# Fitting a Minibinder to the Helical Surface of a DNA Glycosylase

How does a small protein hold on to a surface that is oily in the middle and polar around the edge? Our site offers leucine and isoleucine side chains, bordered by carboxylates, amides and hydroxyls. A binder has to cover the hydrocarbon while leaving the polar groups with partners, either its own atoms or water.

The target is a DNA-deoxyinosine glycosylase from Methanoregulaceae, possibly a single domain of it: MNQVPSREYGLSPVIGKDPWVLILGSFPSKMSLAANLYYANPRNHFWRIMQILLSLETSRATTENQEALTEHHIALWDVIASREFQVGAGDRDIKNPVYQDIPTFLRSYPTLRCVALNGGKAGECFRKITRSAPVPDRIVVQQLPSTSPANATSTFDQKLERWQTLLGFLVP

We start from a minibinder of 64 residues: MTNKEFIDEAIKALDNEDAKDVIDKVAKRFPDYSKVVGFMYDLYEEGLTHLIKSALRFLRKLVR

Backbone model:
Amino acid sequence: MNQVPSREYGLSPVIGKDPWVLILGSFPSKMSLAANLYYANPRNHFWRIMQILLSLETSRATTENQEALTEHHIALWDVIASREFQVGAGDRDIKNPVYQDIPTFLRSYPTLRCVALNGGKAGECFRKITRSAPVPDRIVVQQLPSTSPANATSTFDQKLERWQTLLGFLVP
Amino acid sequence: MTNKEFIDEAIKALDNEDAKDVIDKVAKRFPDYSKVVGFMYDLYEEGLTHLIKSALRFLRKLVR
């Protein structure tokens, strides 16, 4: 007699009226779920990168910083809508993922110019989703190095040099 | 001087001029690129001056 595994559900998107850039991660960390804020782990480089790119006042995960992103025409979401909860495992082996309806989202926001994929897992999932539902031609897809503290292959400086390319999509 | 030539001279100037003075000249030349120029000032303030050449090369791709 098998137990049914519990499921973890991701965060609602952070999005304003007219997004130009959608940043997609894979699935929120435990800290992000607990805080109900994107990239809430203080060791995640995301908010420090955004602070330097956009001249934000702080590098903390806050409601105010999420709102500031929307004022810069940046939306936040994750590719995975839900997954099976697994005690003690890291996020490397996501079990039985259910994906967000990314293709409908991209069609619903015609102002989008860019999808920025935060990390390789986000990119892998995005390619699976869009294999049979192609990305509209107006949208450039950018693969970026993961901001997660688990990414030991890129220094902060290397991440910042790659993430700066978003500025090209934020010029009116 | 073309926009690209101006940026090439700014990149050279970083080898022997104060980086803030170079960024000030870039800001004056490119008022429509305030986000990219603002990023260069942020790099300067964060002690990431070695990345300013990379930001100038990126600006060079954006300008005509």
């Amino acid at each position: 007699m098998n137990q049914v595994p519990s499921r973890e559900y991701g965060l609602s998107p952070v999005i304003g009226k007219d997004p130009w850039v959608l940043i997609l991660g894979s699935f929120p960390s435990k800290m992000s779920l607990a805080a109900n804020l994107y990239y809430a782990n203080p060791r995640n480089h995301f908010w420090r990168i955004m602070q330097i790119l956009l001249s934000l006042e702080t590098s903390r995960a806050t409601t105010e910083n999420q709102e500031a992103l929307t004022e810069h025409h940046i939306a936040l979401w994750d590719v995975i809508a839900s997954r099976e909860f697994q005690v003690g495992a890291g996020d490397r082996d996501i079990k039985n993922p259910v994906y967000q309806d990314i293709p409908t989202f991209l069609r619903s926001y015609p102002t989008l110019r860019c999808v920025a994929l935060n990390g390789g897992k986000a990119g892998e999932c995005f390619r699976k989703i869009t294999r049979s539902a192609p990305v509209p031609d107006r949208i450039v897809v950018q693969q970026l190095p993961s901001t997660s503290p688990a990414n030991a292959t890129s220094t902060f400086d290397q991440k910042l040099e790659r993430w700066q390319t978003l500025l090209g999509f934020l010029v009116p | 001087m073309t926009n690209k030539e101006f940026i090439d001279e700014a990149i050279k100037a970083l080898d022997n001029e104060d980086a803030k003075d170079v960024i000030d000249k870039v800001a004056k030349r490119f008022p429509d690129y305030s986000k990219v120029v603002g990023f260069m000032y942020d790099l300067y303030e964060e002690g990431l001056t070695h990345l300013i050449k990379s930001a100038l090369r990126f600006l060079r791709k954006l300008v005509r």

Every structure and binding effect here is inferred by computation rather than observed in an experiment.

The binder lays its third and fourth helices across a patch formed by target Ile52, Leu53, Leu160 and Leu167. In each round, a script makes one replacement in the baseline, meaning the best design so far.

## The central patch and its acidic edge

Round 1 is Ala55→Met, in the binder's fourth helix, where alanine just grazes target Gln164. Judged against the baseline, the replacement confers greatly diminished predicted binding. The variant has no reliable placement on the target, so we cannot read new contacts. Perhaps methionine needs more room than this spot offers. We keep alanine.

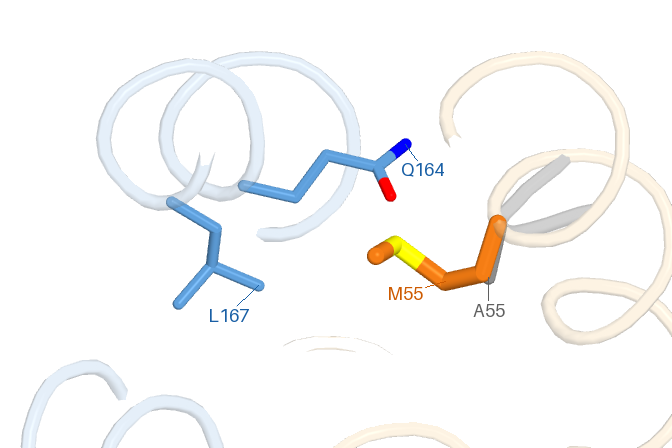
Ala55→Met is overlaid on the earlier pose near target Gln164 and Leu167, with the old side chain gray, the new one orange and target residues blue. Here and below, any dashes link polar atoms that lie close in one sampled model; the text counts only contacts that most of the models share.

Round 2 is Phe39→Trp, in the binder's third helix. The phenyl ring rests against target Ile52, Leu53, Leu160, Gln164 and Leu167. This variant is predicted to bind much less avidly than the baseline. No convincing complex emerges, and a reasonable guess is that the larger indole fits the patch poorly.

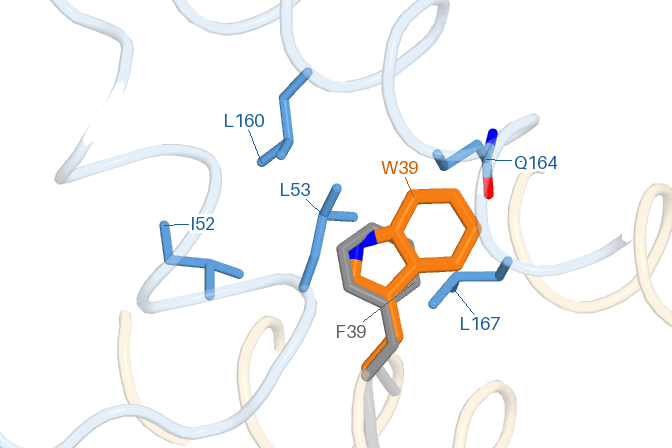
Phe39→Trp is overlaid on the earlier pose among target Ile52, Leu53, Leu160, Gln164 and Leu167.

Round 3 brings Leu51→Tyr, in the binder's fourth helix, where leucine leans on target Asp157. If this replacement goes ahead, the baseline is expected to remain the better binder by far. The variant's position is uncertain; a rigid aromatic ring may be hard to accommodate here.

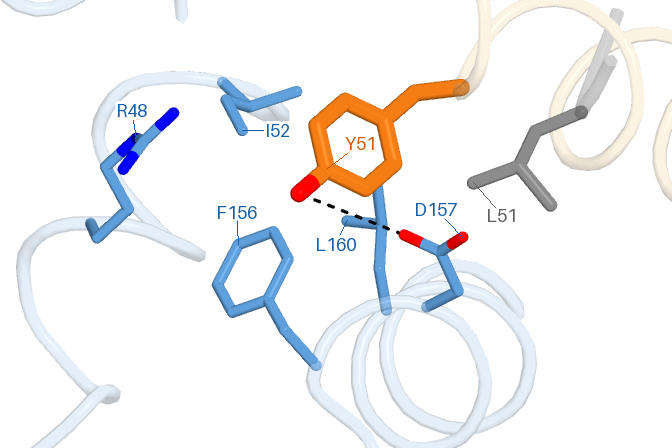
Leu51→Tyr appears with target Arg48, Ile52, Phe156, Asp157 and Leu160.

Round 4 is Leu51→Met, replacing the same neighbor of target Asp157. The variant's modelled grip on the target is tighter than before. Methionine keeps that contact and also reaches target Leu160 and Glu161, probably because an unbranched, flexible chain can follow the surface of the helix. Met51 joins the baseline.

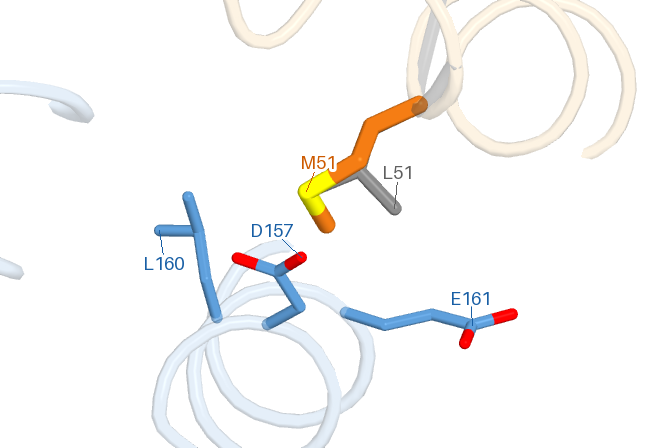
Leu51→Met appears with target Asp157, Leu160 and Glu161.

## The binder's third helix and the adjoining loop

In round 5 we try Phe39→Leu, exchanging the ring that spans the target's hydrophobic patch for a smaller hydrocarbon. Binding drops sharply, according to the model. There is no dependable structure to inspect, but leucine may cover too little of the patch to anchor this baseline.

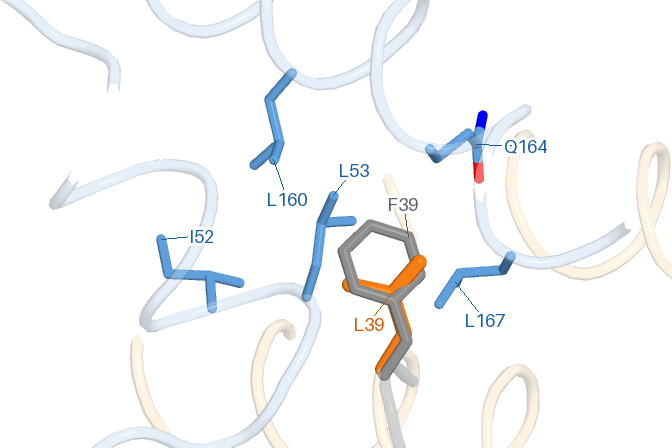
Phe39→Leu is overlaid on the earlier pose among target Ile52, Leu53, Leu160, Gln164 and Leu167.

Round 6 is Asp42→Pro. This third-helix aspartate touches target Ile52 and hydrogen-bonds to target Ser55. Against the baseline, proline confers much weaker predicted binding, and the binding geometry is unresolved. Proline lacks the backbone amide hydrogen a helix relies on, so it may distort the helix as well as forfeit the bond to serine.

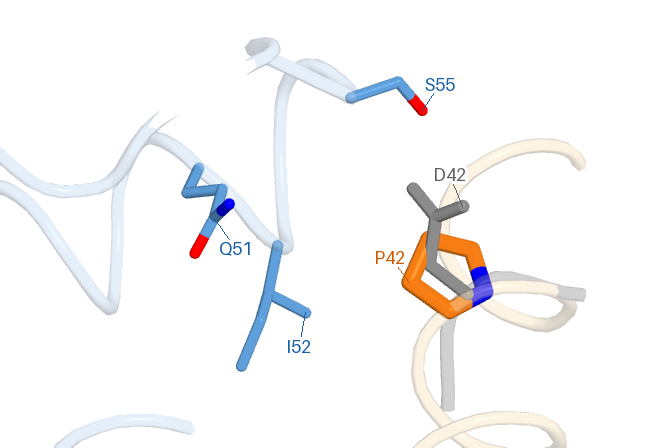
Asp42→Pro is shown beside target Gln51, Ile52 and Ser55.

Round 7 takes us to the binder's connecting loop with Leu48→Asn. The leucine lightly brushes target Ile52, Phe156, Asp157 and Leu160. The variant is expected to bind far less avidly than the baseline, and it cannot be placed with confidence. Even a lightly touching leucine might shelter oily surface or brace the binder's own helices, jobs a polar amide does poorly.

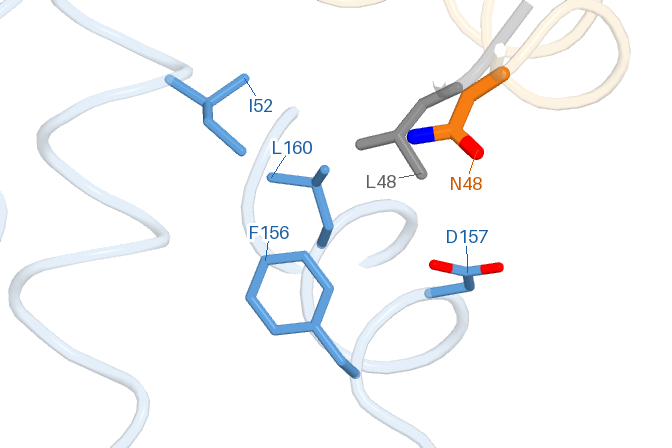
Leu48→Asn is overlaid on the earlier pose near target Ile52, Phe156, Asp157 and Leu160.

Round 8 is Phe39→Gln, again replacing the ring against target Ile52 and its neighboring leucines. If we make this replacement, the baseline is predicted to be much the better binder. No trustworthy arrangement appears. Burying an amide among hydrocarbons would presumably cost hydrogen bonds to water with little in return.

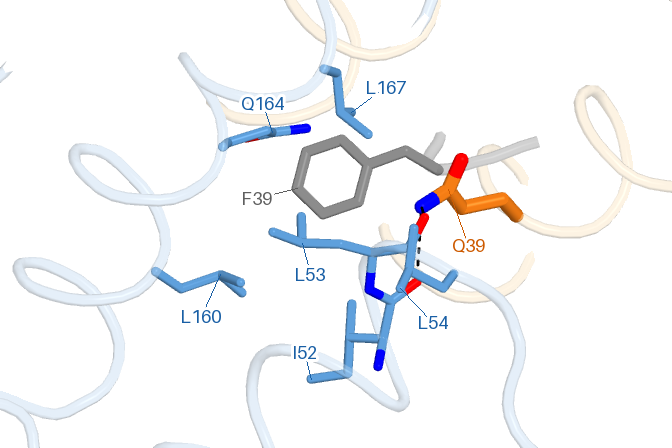
Phe39→Gln is shown among target Ile52, Leu53, Leu54, Leu160, Gln164 and Leu167.

## Along the binder's fourth helix

Round 9 is Phe58→Ser. This binder ring lies along target Gln164, Thr165, Leu167 and Gly168. The variant's computed grip is about as tight as before. Serine retains only a glancing contact with target Gln164, which suggests that the ring brings little net benefit, however well connected it looks. The baseline keeps Phe58.

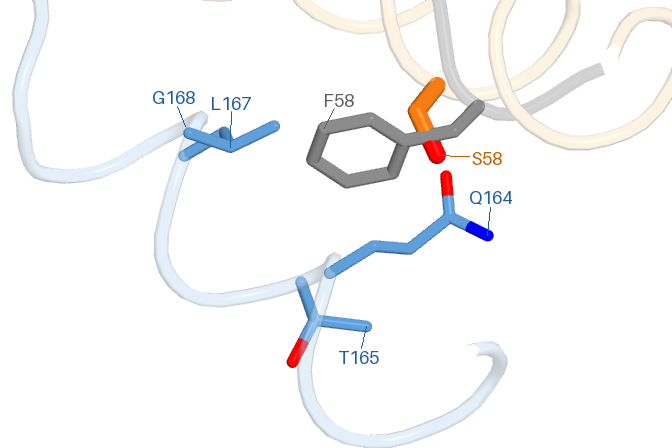
Phe58→Ser appears with target Gln164, Thr165, Leu167 and Gly168.

In round 10 we try His50→Asn, where the binder's histidine hydrogen-bonds to target Asp157. Modelled binding falls steeply, leaving no clear picture of the complex. Asparagine can also donate a hydrogen bond, so the trouble may lie in its shorter reach or different geometry.

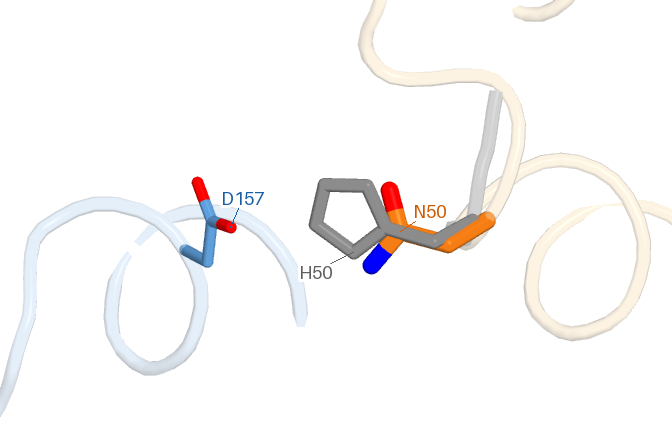
His50→Asn is shown beside target Asp157.

Round 11 is Ala55→Leu, at the binder alanine that skims target Gln164. Judged against the baseline, leucine confers greatly reduced predicted binding. The variant finds no well-defined seat. Taken with the methionine result, this hints that bulk at position 55 interferes with a close approach.

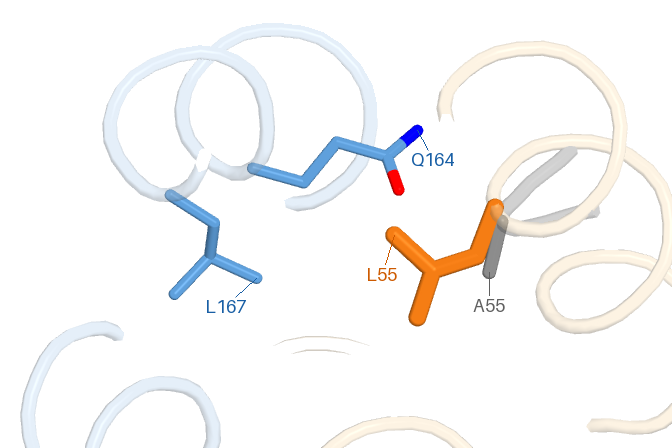
Ala55→Leu is overlaid on the earlier pose near target Gln164 and Leu167.

Round 12 is Met51→Phe, replacing the chain that runs across target Asp157, Leu160 and Glu161. The variant is expected to bind far less avidly than the baseline. Its contacts are uncertain, but phenylalanine has no hydroxyl and fares badly like tyrosine, so the ring itself is the likely difficulty.

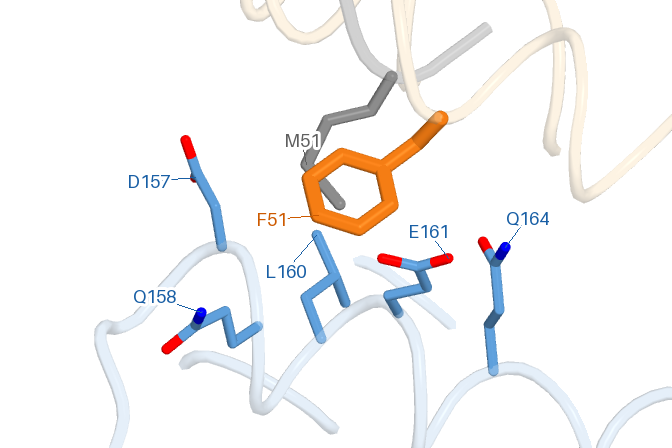
Met51→Phe appears with target Asp157, Gln158, Leu160, Glu161 and Gln164.

## Around target Ile52

Round 13 is Phe39→Val, at the binder ring covering the central leucines and Ile52 of the target. If valine goes in, the baseline is predicted to stay far ahead. The model settles on no credible complex. Valine is short and branches near the backbone, so it may both underfill the patch and weaken the helix.

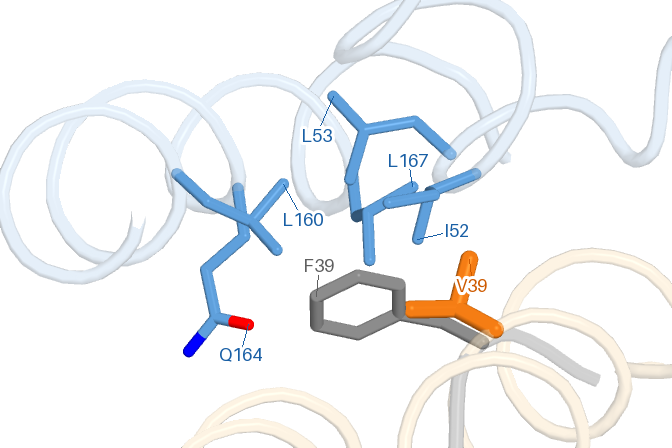
Phe39→Val is shown among target Ile52, Leu53, Leu160, Gln164 and Leu167.

Round 14 is Asp42→Arg, replacing the binder aspartate that meets target Ile52 and bonds to target Ser55. The variant's predicted grip is much tighter than before. Arginine hydrogen-bonds to the backbone of target Ile52 and Leu53, and lies against target Ile52, Leu54 and Ser55. Here a target helix ends, and helix ends of this kind often expose carbonyl oxygens. Arginine's long reach and hydrogen-bond donors probably satisfy them as neither aspartate nor proline can. Arg42 joins Met51 in the baseline.

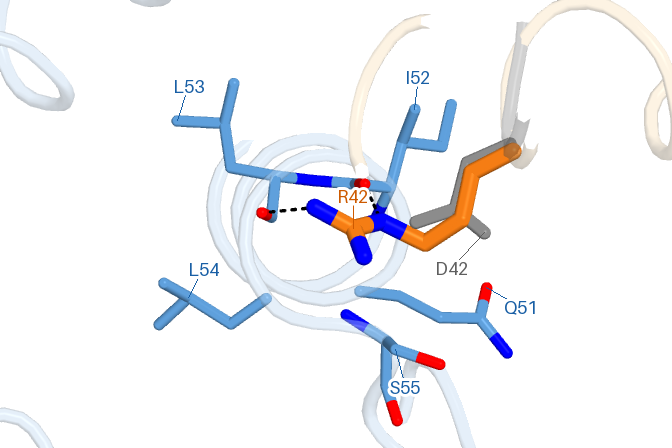
Asp42→Arg appears with target Gln51, Ile52, Leu53, Leu54 and Ser55.

In round 15 we try Phe39→Leu on this baseline, where the ring has the same partners as before. Binding holds roughly steady, according to the model. Leucine touches target Ile52, Leu53, Gln164 and Leu167 but misses Leu160. Binder Ser54 loses its hydrogen bond to target Glu161 and gains one involving backbone with target Gln164. Only Arg42 distinguishes this variant from that of round 5, so its added contacts plausibly make the smaller side chain affordable. We keep Phe39.

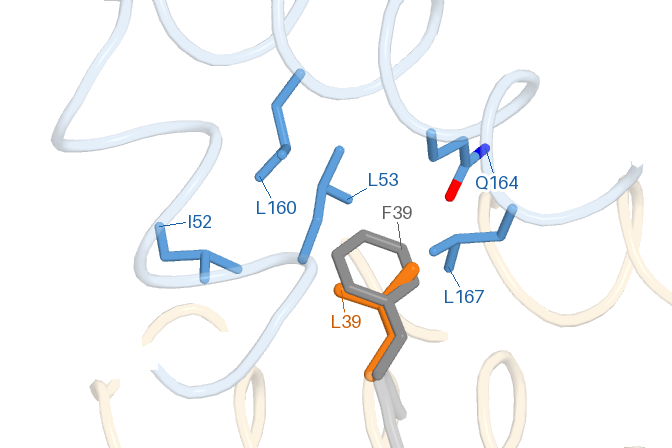
Phe39→Leu is shown among target Ile52, Leu53, Leu160, Gln164 and Leu167.

## Around target Gln164 and Leu167

Round 16 is Ala55→Leu, now alongside Arg42, with the binder's alanine still in faint contact with target Gln164. Against the baseline, it confers much poorer predicted binding. Leucine only grazes target Gln164 and Leu167. Binder Ser54 and Phe58 lose their packing against target Glu161 and Gln164, respectively, and binder Lys35 trades a hydrogen bond to target His72 for simple contact. The extra bulk seems to unseat its neighbors, and alanine stays.

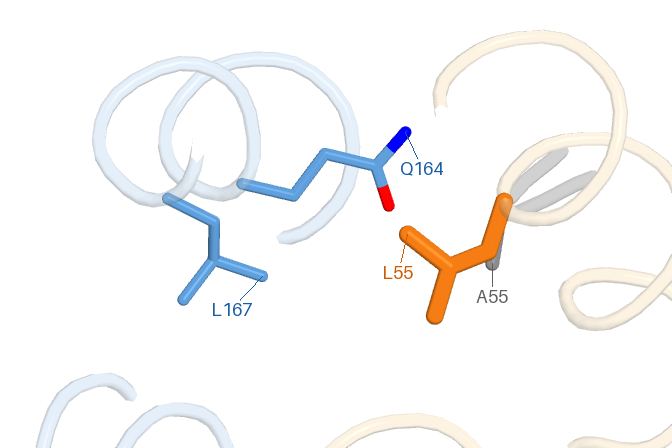
Ala55→Leu is shown beside target Gln164 and Leu167.

Round 17 is Phe58→Leu. In this baseline, the binder's ring rests on target Gln164 and Thr165. The variant is predicted to bind more avidly than the baseline. Leucine meets target Leu167 instead. Elsewhere, binder Tyr33 and Lys35 gain packing against target Val171 and His72, respectively, and binder Arg42 adds a hydrogen bond to target Ser55. A compact hydrocarbon may let the whole interface settle better. We carry Leu58 forward.

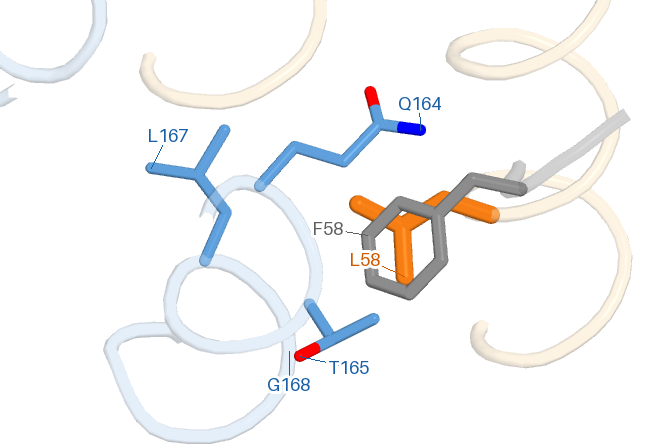
Phe58→Leu appears with target Gln164, Thr165, Leu167 and Gly168.

## The whole interface

The best design combines Leu51→Met, Asp42→Arg and Phe58→Leu. It is predicted to bind far better than the starting design, and its interface is modelled with confidence.

Here is its sequence: MTNKEFIDEAIKALDNEDAKDVIDKVAKRFPDYSKVVGFMYRLYEEGLTHMIKSALRLLRKLVR

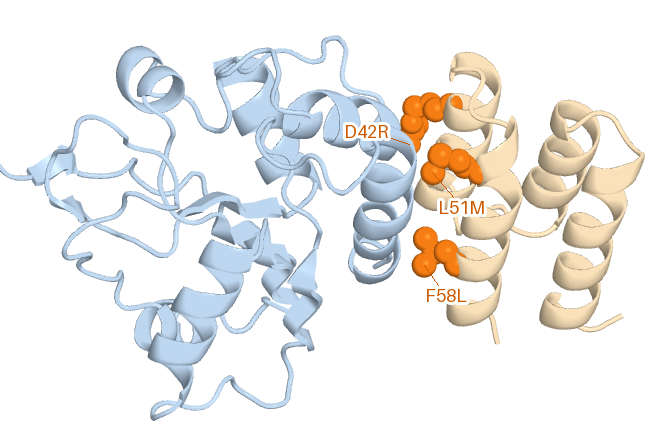
The final complex shows the target in pale blue and the binder in pale orange, with side chains that differ from the start as orange spheres.

So what does this target want? At the center, the predictions favor a hydrophobic side chain of suitable size at binder position 39: phenylalanine, or leucine when Arg42 is present. At position 42 they favor arginine, a long donor that reaches the target's backbone. On the binder's fourth helix they favor flexible methionine at 51, small alanine at 55, and leucine at 58 against target Leu167.

They also favor keeping binder Leu48, along with binder His50 and its hydrogen bond to target Asp157, though each is compared with only one alternative. Binder Glu46 forms a salt bridge with target Arg48, and binder Ser54 bonds to target Gln164, but no round tests their worth.

The predictions argue against tryptophan, valine or glutamine at binder position 39, proline at 42, asparagine at 48 or 50, aromatic rings at 51, and added bulk at 55. Overall they favor hydrocarbon sized to the oily center, with hydrogen-bond donors long enough to reach the polar edge.